# Shaping a minibinder against an Acidovorax adhesin-like protein

The target is a surface-adhesin protein E-like domain-containing protein from an unclassified Acidovorax, possibly represented here by a single domain.

Target sequence: MICAMLLCVAAASSAGAGEDLWFPLYGDPQETGVNLVEVKPEPVGLDQRVMLDLRVSRDRPRTSFQGQKYRSYYAKVVVHCPSQTAWYLSLSYYGLPLWKGEVVGREDYAEGKAPVLFKDVPGEPYKRMIAAACKVRG

Starting minibinder, 83 residues: MSEESEFERLRARFEEFAAKSPDAAEARLARVMLRALQEDAYFPTPDGRYRRDPRGAAREFMRVLLEEFLDEALELHRRKREQ

Modelled complex:
């Protein structure tokens, strides 16, 4: 049926709604062997806190504090503006760089337990992330 | 359009920084950020739809990120020149 083939094209365009926008804090998204830190530029403010989506791809395999082996992760974080700190709330870990493959583990934390510092990433990009989050009232 | 003028000024500052920076890592990162700015995803179309920023919060967030990076990098460059 020729008409059925034309309808399949419309289904492909719906995948564009999952086009998350990511802005680099460090690294190069066109490289696979470097540390890459990206933030979704959609801060959500509540009182003195700003929620952000963050993702990190590491230059080599790493192990989380709780022993999860990973190469990249997606996280939800909260920025606490009065103290100028950022904290992981949830992390979804991947065994491959650039968030490829399936989630291989998850960790959840209360605010104040797992600081966002980006170990071994030069330039302290977490400070720029915090500054931007706290200067935007959104 | 003042937002377009601010965008072009910020782009020009980043282009100058990337060309003149004595630090290859900083210059590379500035070019990555400049490439991200050139993607339509970060700035509104005239109708505002495909930028995903109906209130301007994402644009303001990215603008502050870029300004913080540039200010920090230029300060480091000034300190190195004093040595």
């Amino acid at each position: 049926m020729i008409c059925a083939m034309l309808l399949c094209v419309a289904a492909a365009s719906s995948a564009g709604a999952g086009e998350d926008l990511w802005f680099p804090l460090y690294g190069d998204p066109q490289e696979t062997g470097v540390n890459l830190v990206e933030v979704k530029p959609e801060p959500v403010g509540l009182d003195q806190r700003v929620m952000l989506d963050l993702r990190v791809s590491r230059d080599r395999p790493r192990t989380s504090f709780q022993g999860q082996k990973y190469r990249s992760y997606y996280a939800k974080v909260v920025v606490h503006c009065p103290s100028q700190t950022a904290w992981y709330l949830s992390l979804s870990y991947y065994g491959l760089p650039l968030w490829k493959g399936e989630v291989v583990g998850r960790e959840d934390y209360a605010e104040g337990k797992a600081p966002v510092l980006f170990k071994d990433v030069p330039g302290e990009p977490y400070k720029r992330m915090i500054a931007a989050a706290c200067k935007v009232r959104g | 359009m003042s937002e377009e003028s601010e965008f072009e000024r910020l782009r020009a500052r980043f282009e100058e920084f990337a060309a003149k920076s004595p630090d290859a890592a900083e210059a590379r990162l500035a070019r990555v950020m400049l490439r991200a700015l050139q993607e339509d995803a970060y700035f509104p179309t005239p109708d505002g739809r495909y930028r995903r920023d109906p209130r301007g919060a994402a644009r303001e967030f990215m603008r502050v990120l870029l300004e913080e990076f540039l200010d920090e990098a230029l300060e480091l460059h000034r300190r190195k020149r004093e040595q």

The site combines a nonpolar stretch of the target (F23 to Y26), a proline-bearing loop (P41 to P43) and a helix running from K127 to K135. The binder meets it mainly with helices 2 and 3. All structures and binding effects described here are computed predictions, not measurements.

Each candidate is made from the current lead, initially the starting design, and compared with it. Substitutions are always in the binder.

## The nonpolar faces of the helices

The first candidate combines R to K at position 51 with F to L at position 61. R51 has no steady target contact, while F61 nestles among target V39, P41, P43, L52, A132, A133 and V136. The variant is predicted to bind much less strongly. L61 keeps only P41, A132 and V136, K51 makes no lasting contact, and the binder shifts. Lost packing may contribute, but the two substitutions cannot be separated.

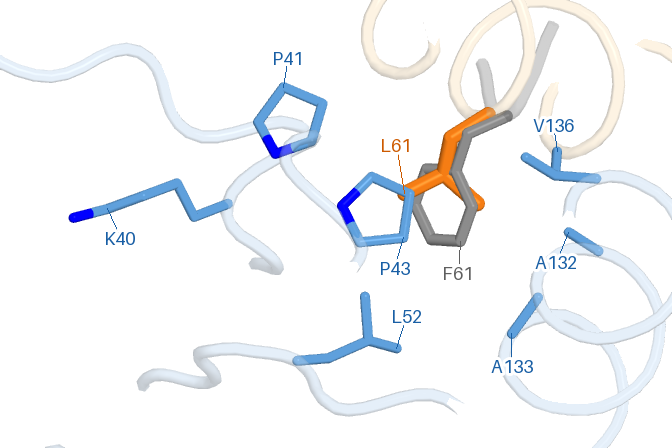
F to L at position 61 near target P41, P43, A132 and V136, with the old side chain gray, the new one orange and target residues blue. Dashes in these pictures mark polar contacts in a single prediction; a bond that most other predictions lack is treated as absent in the text.

Next come M to Y at position 62 and L to A at position 65. M62 touches target F23 and P41, and L65 touches F23, L25, R128 and A132. This variant is expected to bind less avidly than the current lead. Both new residues reach only F23, and a new salt bridge from binder R28 to target E31 does not compensate. Thinner coverage of the nonpolar surface is a plausible cause.

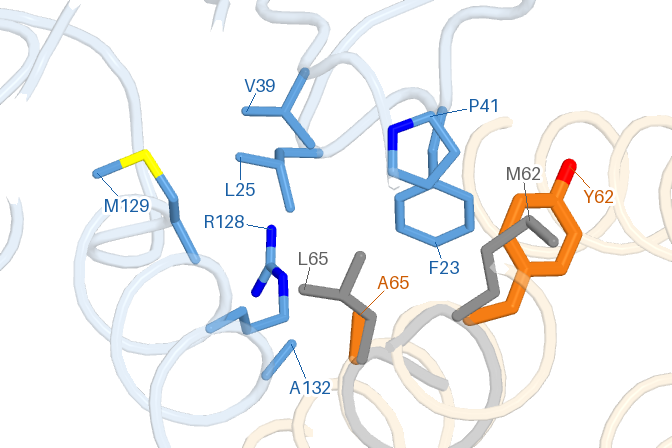
L to A at position 65 and M to Y at position 62, with target F23, L25, P41 and A132.

L to A at position 29 alters a helix 2 residue that rests against target Y26. Once it is introduced, the binder is predicted to bind more weakly. A29 has no steady contact, suggesting that a methyl group is too short to reach the tyrosine.

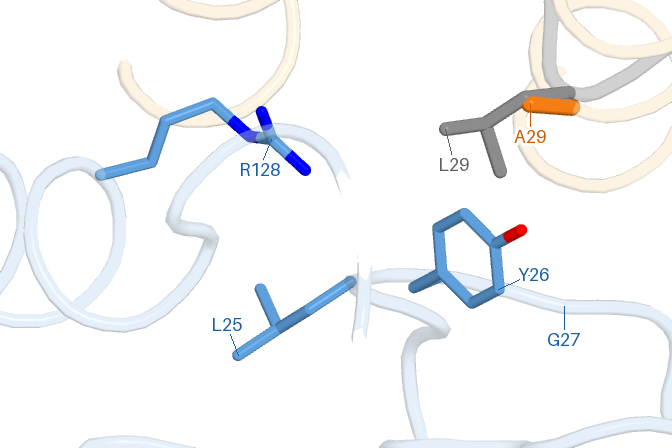
L to A at position 29, beside target L25, Y26 and G27.

## The flanks of the central patch

The next candidate pairs E to Y at position 60 with E to Q at position 68. E60 touches target V136, while E68 lies against R128 and A131 and forms a salt bridge with K135. For binding, the pair is predicted to be highly detrimental. No reliable bound arrangement emerges. Glutamine cannot form the salt bridge, though the bulky tyrosine could also be responsible.

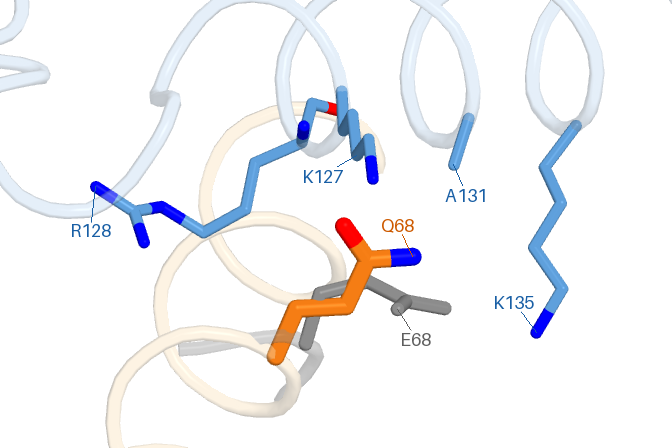
E to Q at position 68, with target R128, A131 and K135.

M to V at position 33 is combined with R to Y at position 52. M33 contacts target F23 and L25, and binder R52 only grazes E19, L21 and E42. As modelled, the variant binds far less strongly. Its placement is uncertain, leaving no contacts to interpret. Valine has less reach than methionine and suits helices less well, but its share of the loss is unknown.

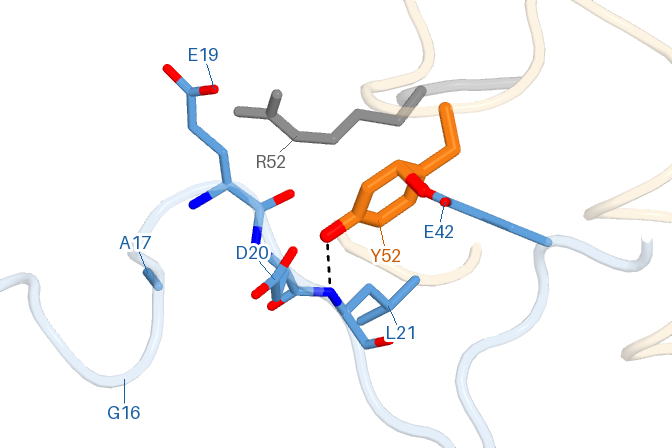
R to Y at position 52, near target E19, L21 and E42.

Another candidate carries A to G at position 41 and M to G at position 62. Binder A41 brushes target L21, and M62 spans target F23 and P41. The variant is predicted to bind less avidly than the current lead. G41 has no steady contact and G62 scarcely meets F23, although binder R28 gains salt bridges to target D28 and E31. Glycine removes packing surface and tends to loosen helices, and either effect could matter.

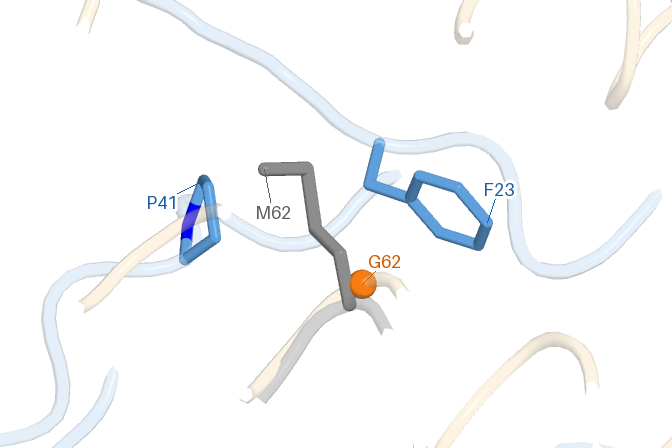
M to G at position 62, with target F23 and P41.

A to V at position 58 comes with F to M at position 69. A58 sits against target P41, and F69 against R128. With both introduced, the binder is expected to become much weaker. The model cannot place it with confidence. A branched side chain may fit poorly beside the proline, or the flat ring against the arginine may be missed.

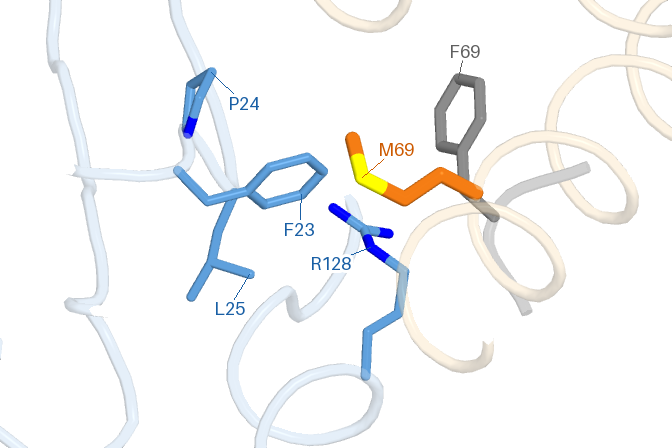
F to M at position 69, near target F23, L25 and R128.

## Around target P41 and F23

A to M at position 58 is paired with E to D at position 60, residues that touch target P41 and V136, respectively. For binding, the combination is predicted to be neutral, and the current lead is kept. M58 reaches target P41 and E42, so this position can accept a longer side chain. D60 keeps V136 and adds a salt bridge and backbone hydrogen bond to target R137. Binder R63 also comes close to R137, and their repulsion may offset the gains.

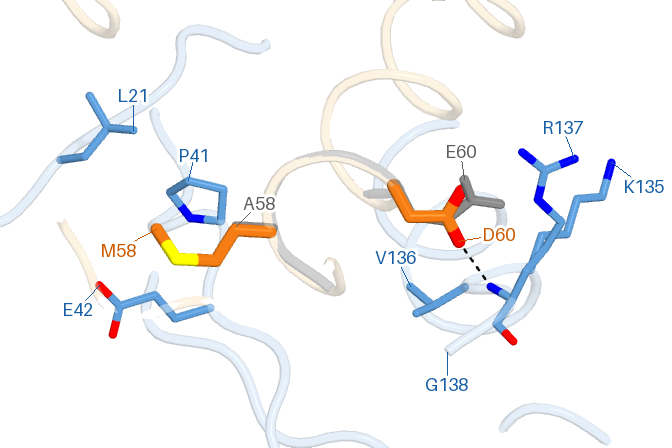
E to D at position 60 and A to M at position 58, with target P41, E42, V136 and R137.

F to T at position 61 changes only the residue lodged between the target's P41 loop and its helix. The variant is predicted to bind about as strongly, and it is not adopted. The binder shifts, and T61 touches just P41 and P43. The contacts do not explain this tolerance. It shows that the ring is not indispensable in the predictions, and that lost packing alone cannot account for the earlier leucine result.

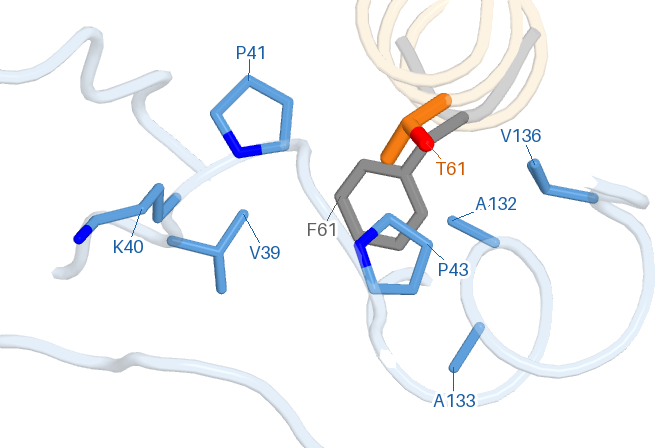
F to T at position 61, among target P41, P43, A132 and V136.

L to I at position 29 accompanies L to M at position 65. Binder L29 contacts target Y26, and L65 contacts F23, L25, R128 and A132. The variant is expected to bind less avidly than the current lead. I29 retains Y26, M65 trades R128 for V39, and the binder moves, parting its Y42 from target P41. Side-chain shape may therefore matter here as well as nonpolar character.

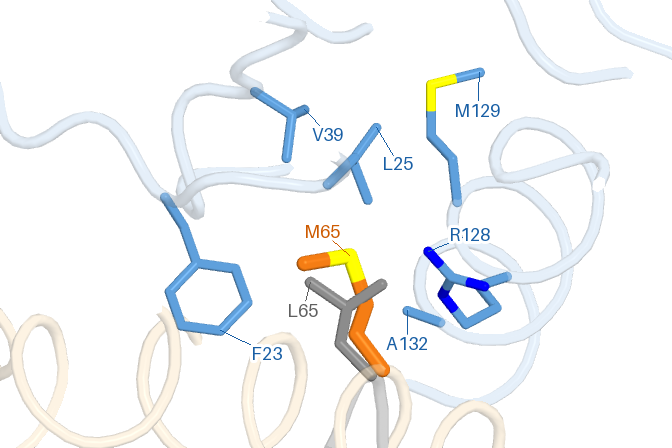
L to M at position 65, with target F23, L25, V39 and A132.

The following candidate has F to K at position 61 and L to V at position 66. F61 occupies the hollow beside target P43 and V136, and L66 touches F23. Once both are introduced, the binder is predicted to become far weaker. No dependable complex is found. Placing a charge among nonpolar residues is probably costly, and valine may also fall short of F23.

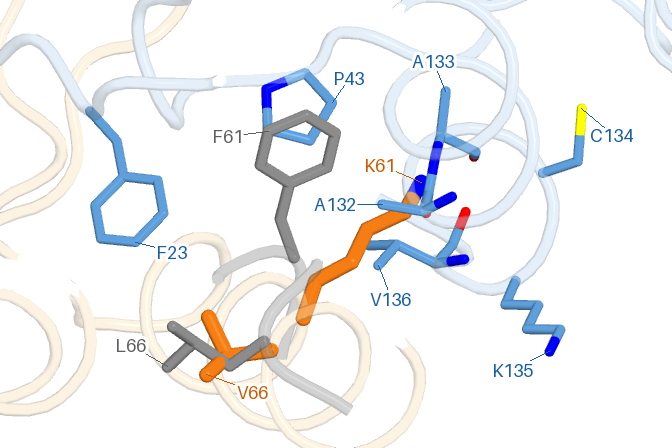
F to K at position 61 and L to V at position 66, laid onto the earlier design's pose near target F23, P43, A132 and V136.

V to D at position 32 is joined by L to F at position 66. V32 lies against target P24, D28 and P29, and L66 against F23. For binding, the pair is expected to be strongly detrimental. The binder's position is unresolved. Aspartate would face the like charge of target D28, and the larger ring might crowd F23.

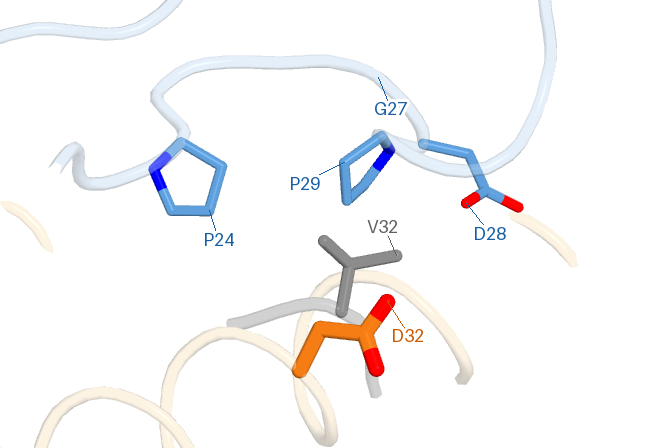
V to D at position 32, beside target P24, D28 and P29.

## The rim and the loop-facing surface

D to N at position 40 and E to Q at position 72 each replace an acid with its amide. Binder D40 has no steady contact, while E72 lies along target R128 and forms a salt bridge with it. The variant is predicted to bind more strongly, and it becomes the current lead. N40 now touches target L21, and Q72 stays against R128 with a hydrogen bond. A neutral amide may settle beside leucine more easily than an acid, though neither substitution is tested alone.

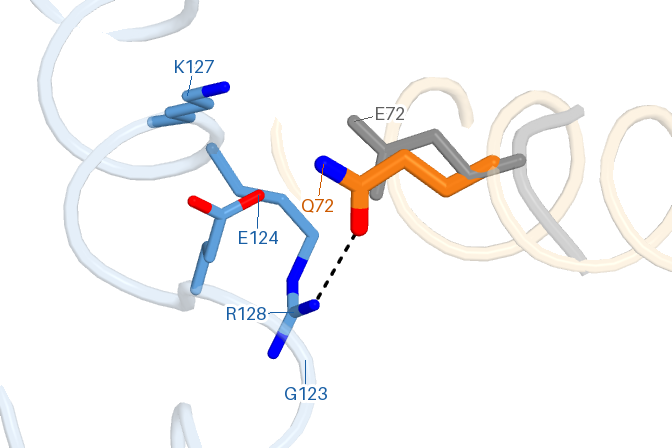
E to Q at position 72, with target G123, E124 and R128.

A to I at position 58 changes the small residue facing target P41. This variant is expected to bind far less avidly than the current lead. It has no trustworthy docked position. Isoleucine and valine both branch next to the backbone, whereas the tolerated methionine does not, which suggests that bulk close to the helix is the difficulty.

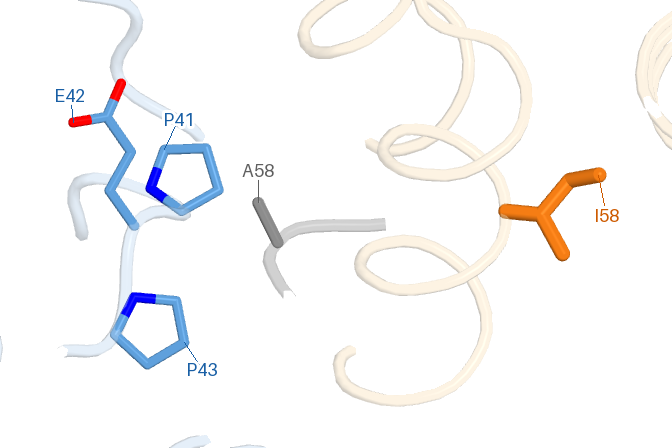
A to I at position 58, laid onto the earlier design's pose beside target P41, E42 and P43.

R to M at position 51 is combined with F to V at position 61. R51 now skims target L21, and F61 still fills its hollow. With both introduced, the binder is expected to become much weaker. M51 has no steady contact, and V61 keeps only target P41, P43 and V136. Since the similarly sized threonine is tolerated, shrinkage is an incomplete explanation. The leucine candidate also changes R51, so that arginine may matter in a way its contacts do not reveal.

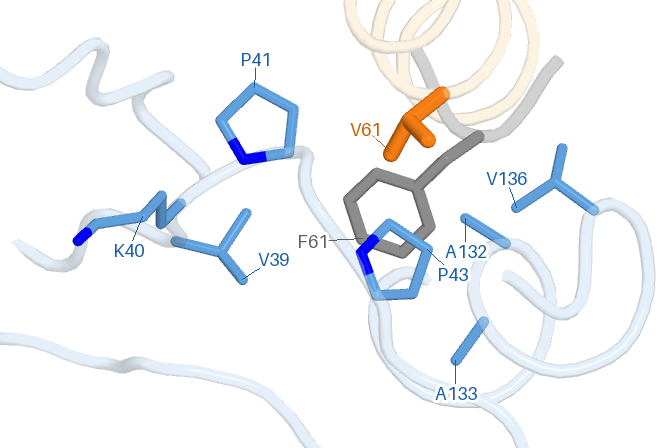
F to V at position 61, with target P41, P43, A132 and V136.

D to N at position 53 alters a binder loop residue with no steady target contact. For binding, it is predicted to be beneficial, and this candidate becomes the current lead. N53 also stays clear of the target. Elsewhere, binder Q72 gains a hydrogen bond to the backbone of target G123, and binder M33 loses F23. The effect seems indirect, perhaps through loop shape or overall charge.

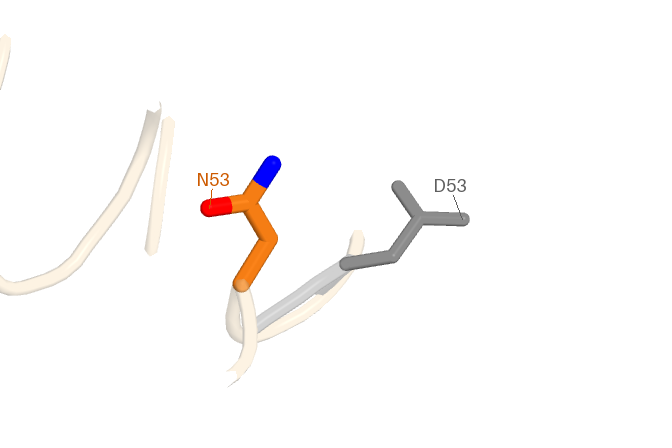
D to N at position 53, with the old binder laid onto the new pose and no target residue near enough to draw.

## The target helix and the D28 edge

V to K at position 32 comes with F to L at position 61. V32 touches target P24 and D28, and F61 lies between the target's loop and helix. As modelled, the variant binds much less strongly. No convincing complex results, even though lysine could in principle pair with D28. Both charged replacements at position 32 accompany large losses, hinting at a nonpolar preference, but each has a second substitution that could be responsible.

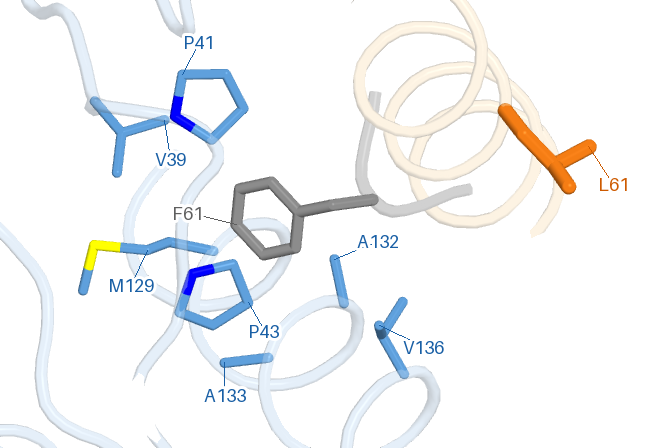
F to L at position 61, laid onto the earlier design's pose among target P41, P43, A132 and V136.

A to E at position 25 is paired with V to L at position 64. Binder A25 has no steady contact, and V64 rests on target A132, K135 and V136. The variant is expected to bind more avidly than the current lead, and replaces it. E25 makes no lasting contact, and L64 keeps the same partners. Binder E60 gains hydrogen bonds to the backbone of target R137 and G138, and E68 reaches A132. Leucine favors helices more than valine does and may seat helix 3 better, although E25 could contribute.

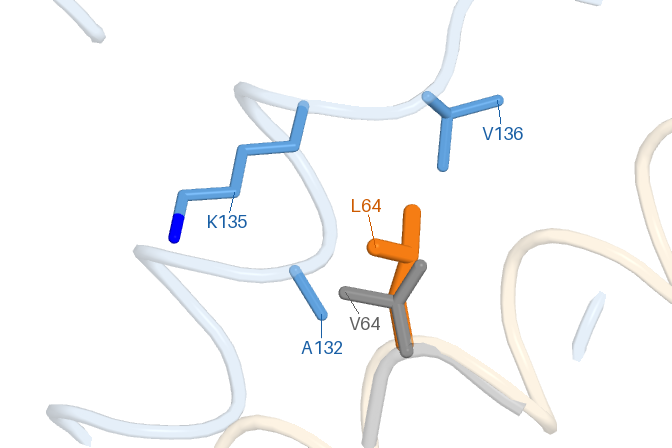
V to L at position 64, against target A132, K135 and V136.

L to I at position 37 accompanies E to D at position 68. L37 touches target F23, while E68 lies along R128, A131 and A132 and pairs with K135. Once both are introduced, the binder is predicted to become far weaker. I37 loses F23, and D68 keeps R128 and the salt bridge but leaves both alanines. The hydrogen bonds from binder E60 and Q72 to the target backbone also disappear. Keeping the charge is apparently not enough when reach and shape change.

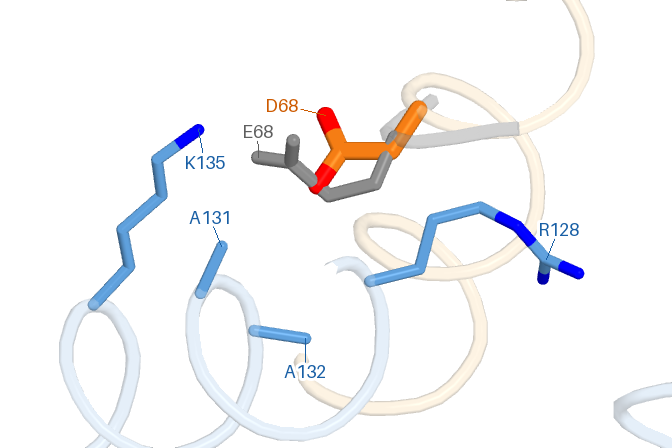
E to D at position 68, with target R128, A131, A132 and K135.

## The assembled interface

The best design carries A to E at position 25, D to N at position 40, D to N at position 53, V to L at position 64 and E to Q at position 72. It is predicted to bind far better than the starting design, with a confidently modelled interface.

Final sequence: MSEESEFERLRARFEEFAAKSPDAEEARLARVMLRALQENAYFPTPDGRYRRNPRGAAREFMRLLLEEFLDQALELHRRKREQ

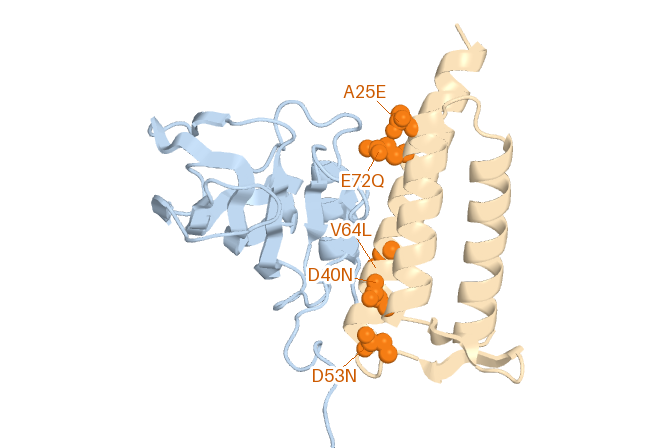
The whole final complex, with the target pale blue, the binder pale orange and side chains that differ from the start as orange spheres.

The predictions favor a nonpolar center, with binder A36, L37, M62, L65 and L66 gathered around target F23, L29 reaching Y26 and V32 against P24. Binder F61 fills the hollow between the target's P41 loop and helix most fully, although threonine is tolerated. Beside it, they favor alanine or unbranched methionine at position 58 and leucine at position 64.

At the rim, the favored design has binder E68 beside target K135, F69 and Q72 against R128, and E60 bonding to the backbone of R137 and G138. Binder R28, R35 and R55 meet the target's acidic D28, E31 and E42, while neutral amides occupy binder positions 40 and 53.

The predictions argue most directly against alanine at position 29 and branching next to the backbone at position 58. With less certainty, because the evidence comes from paired substitutions, they disfavor charges at positions 32 and 61, replacing R51, trimming the side chains around target F23, and shortening or neutralizing E68.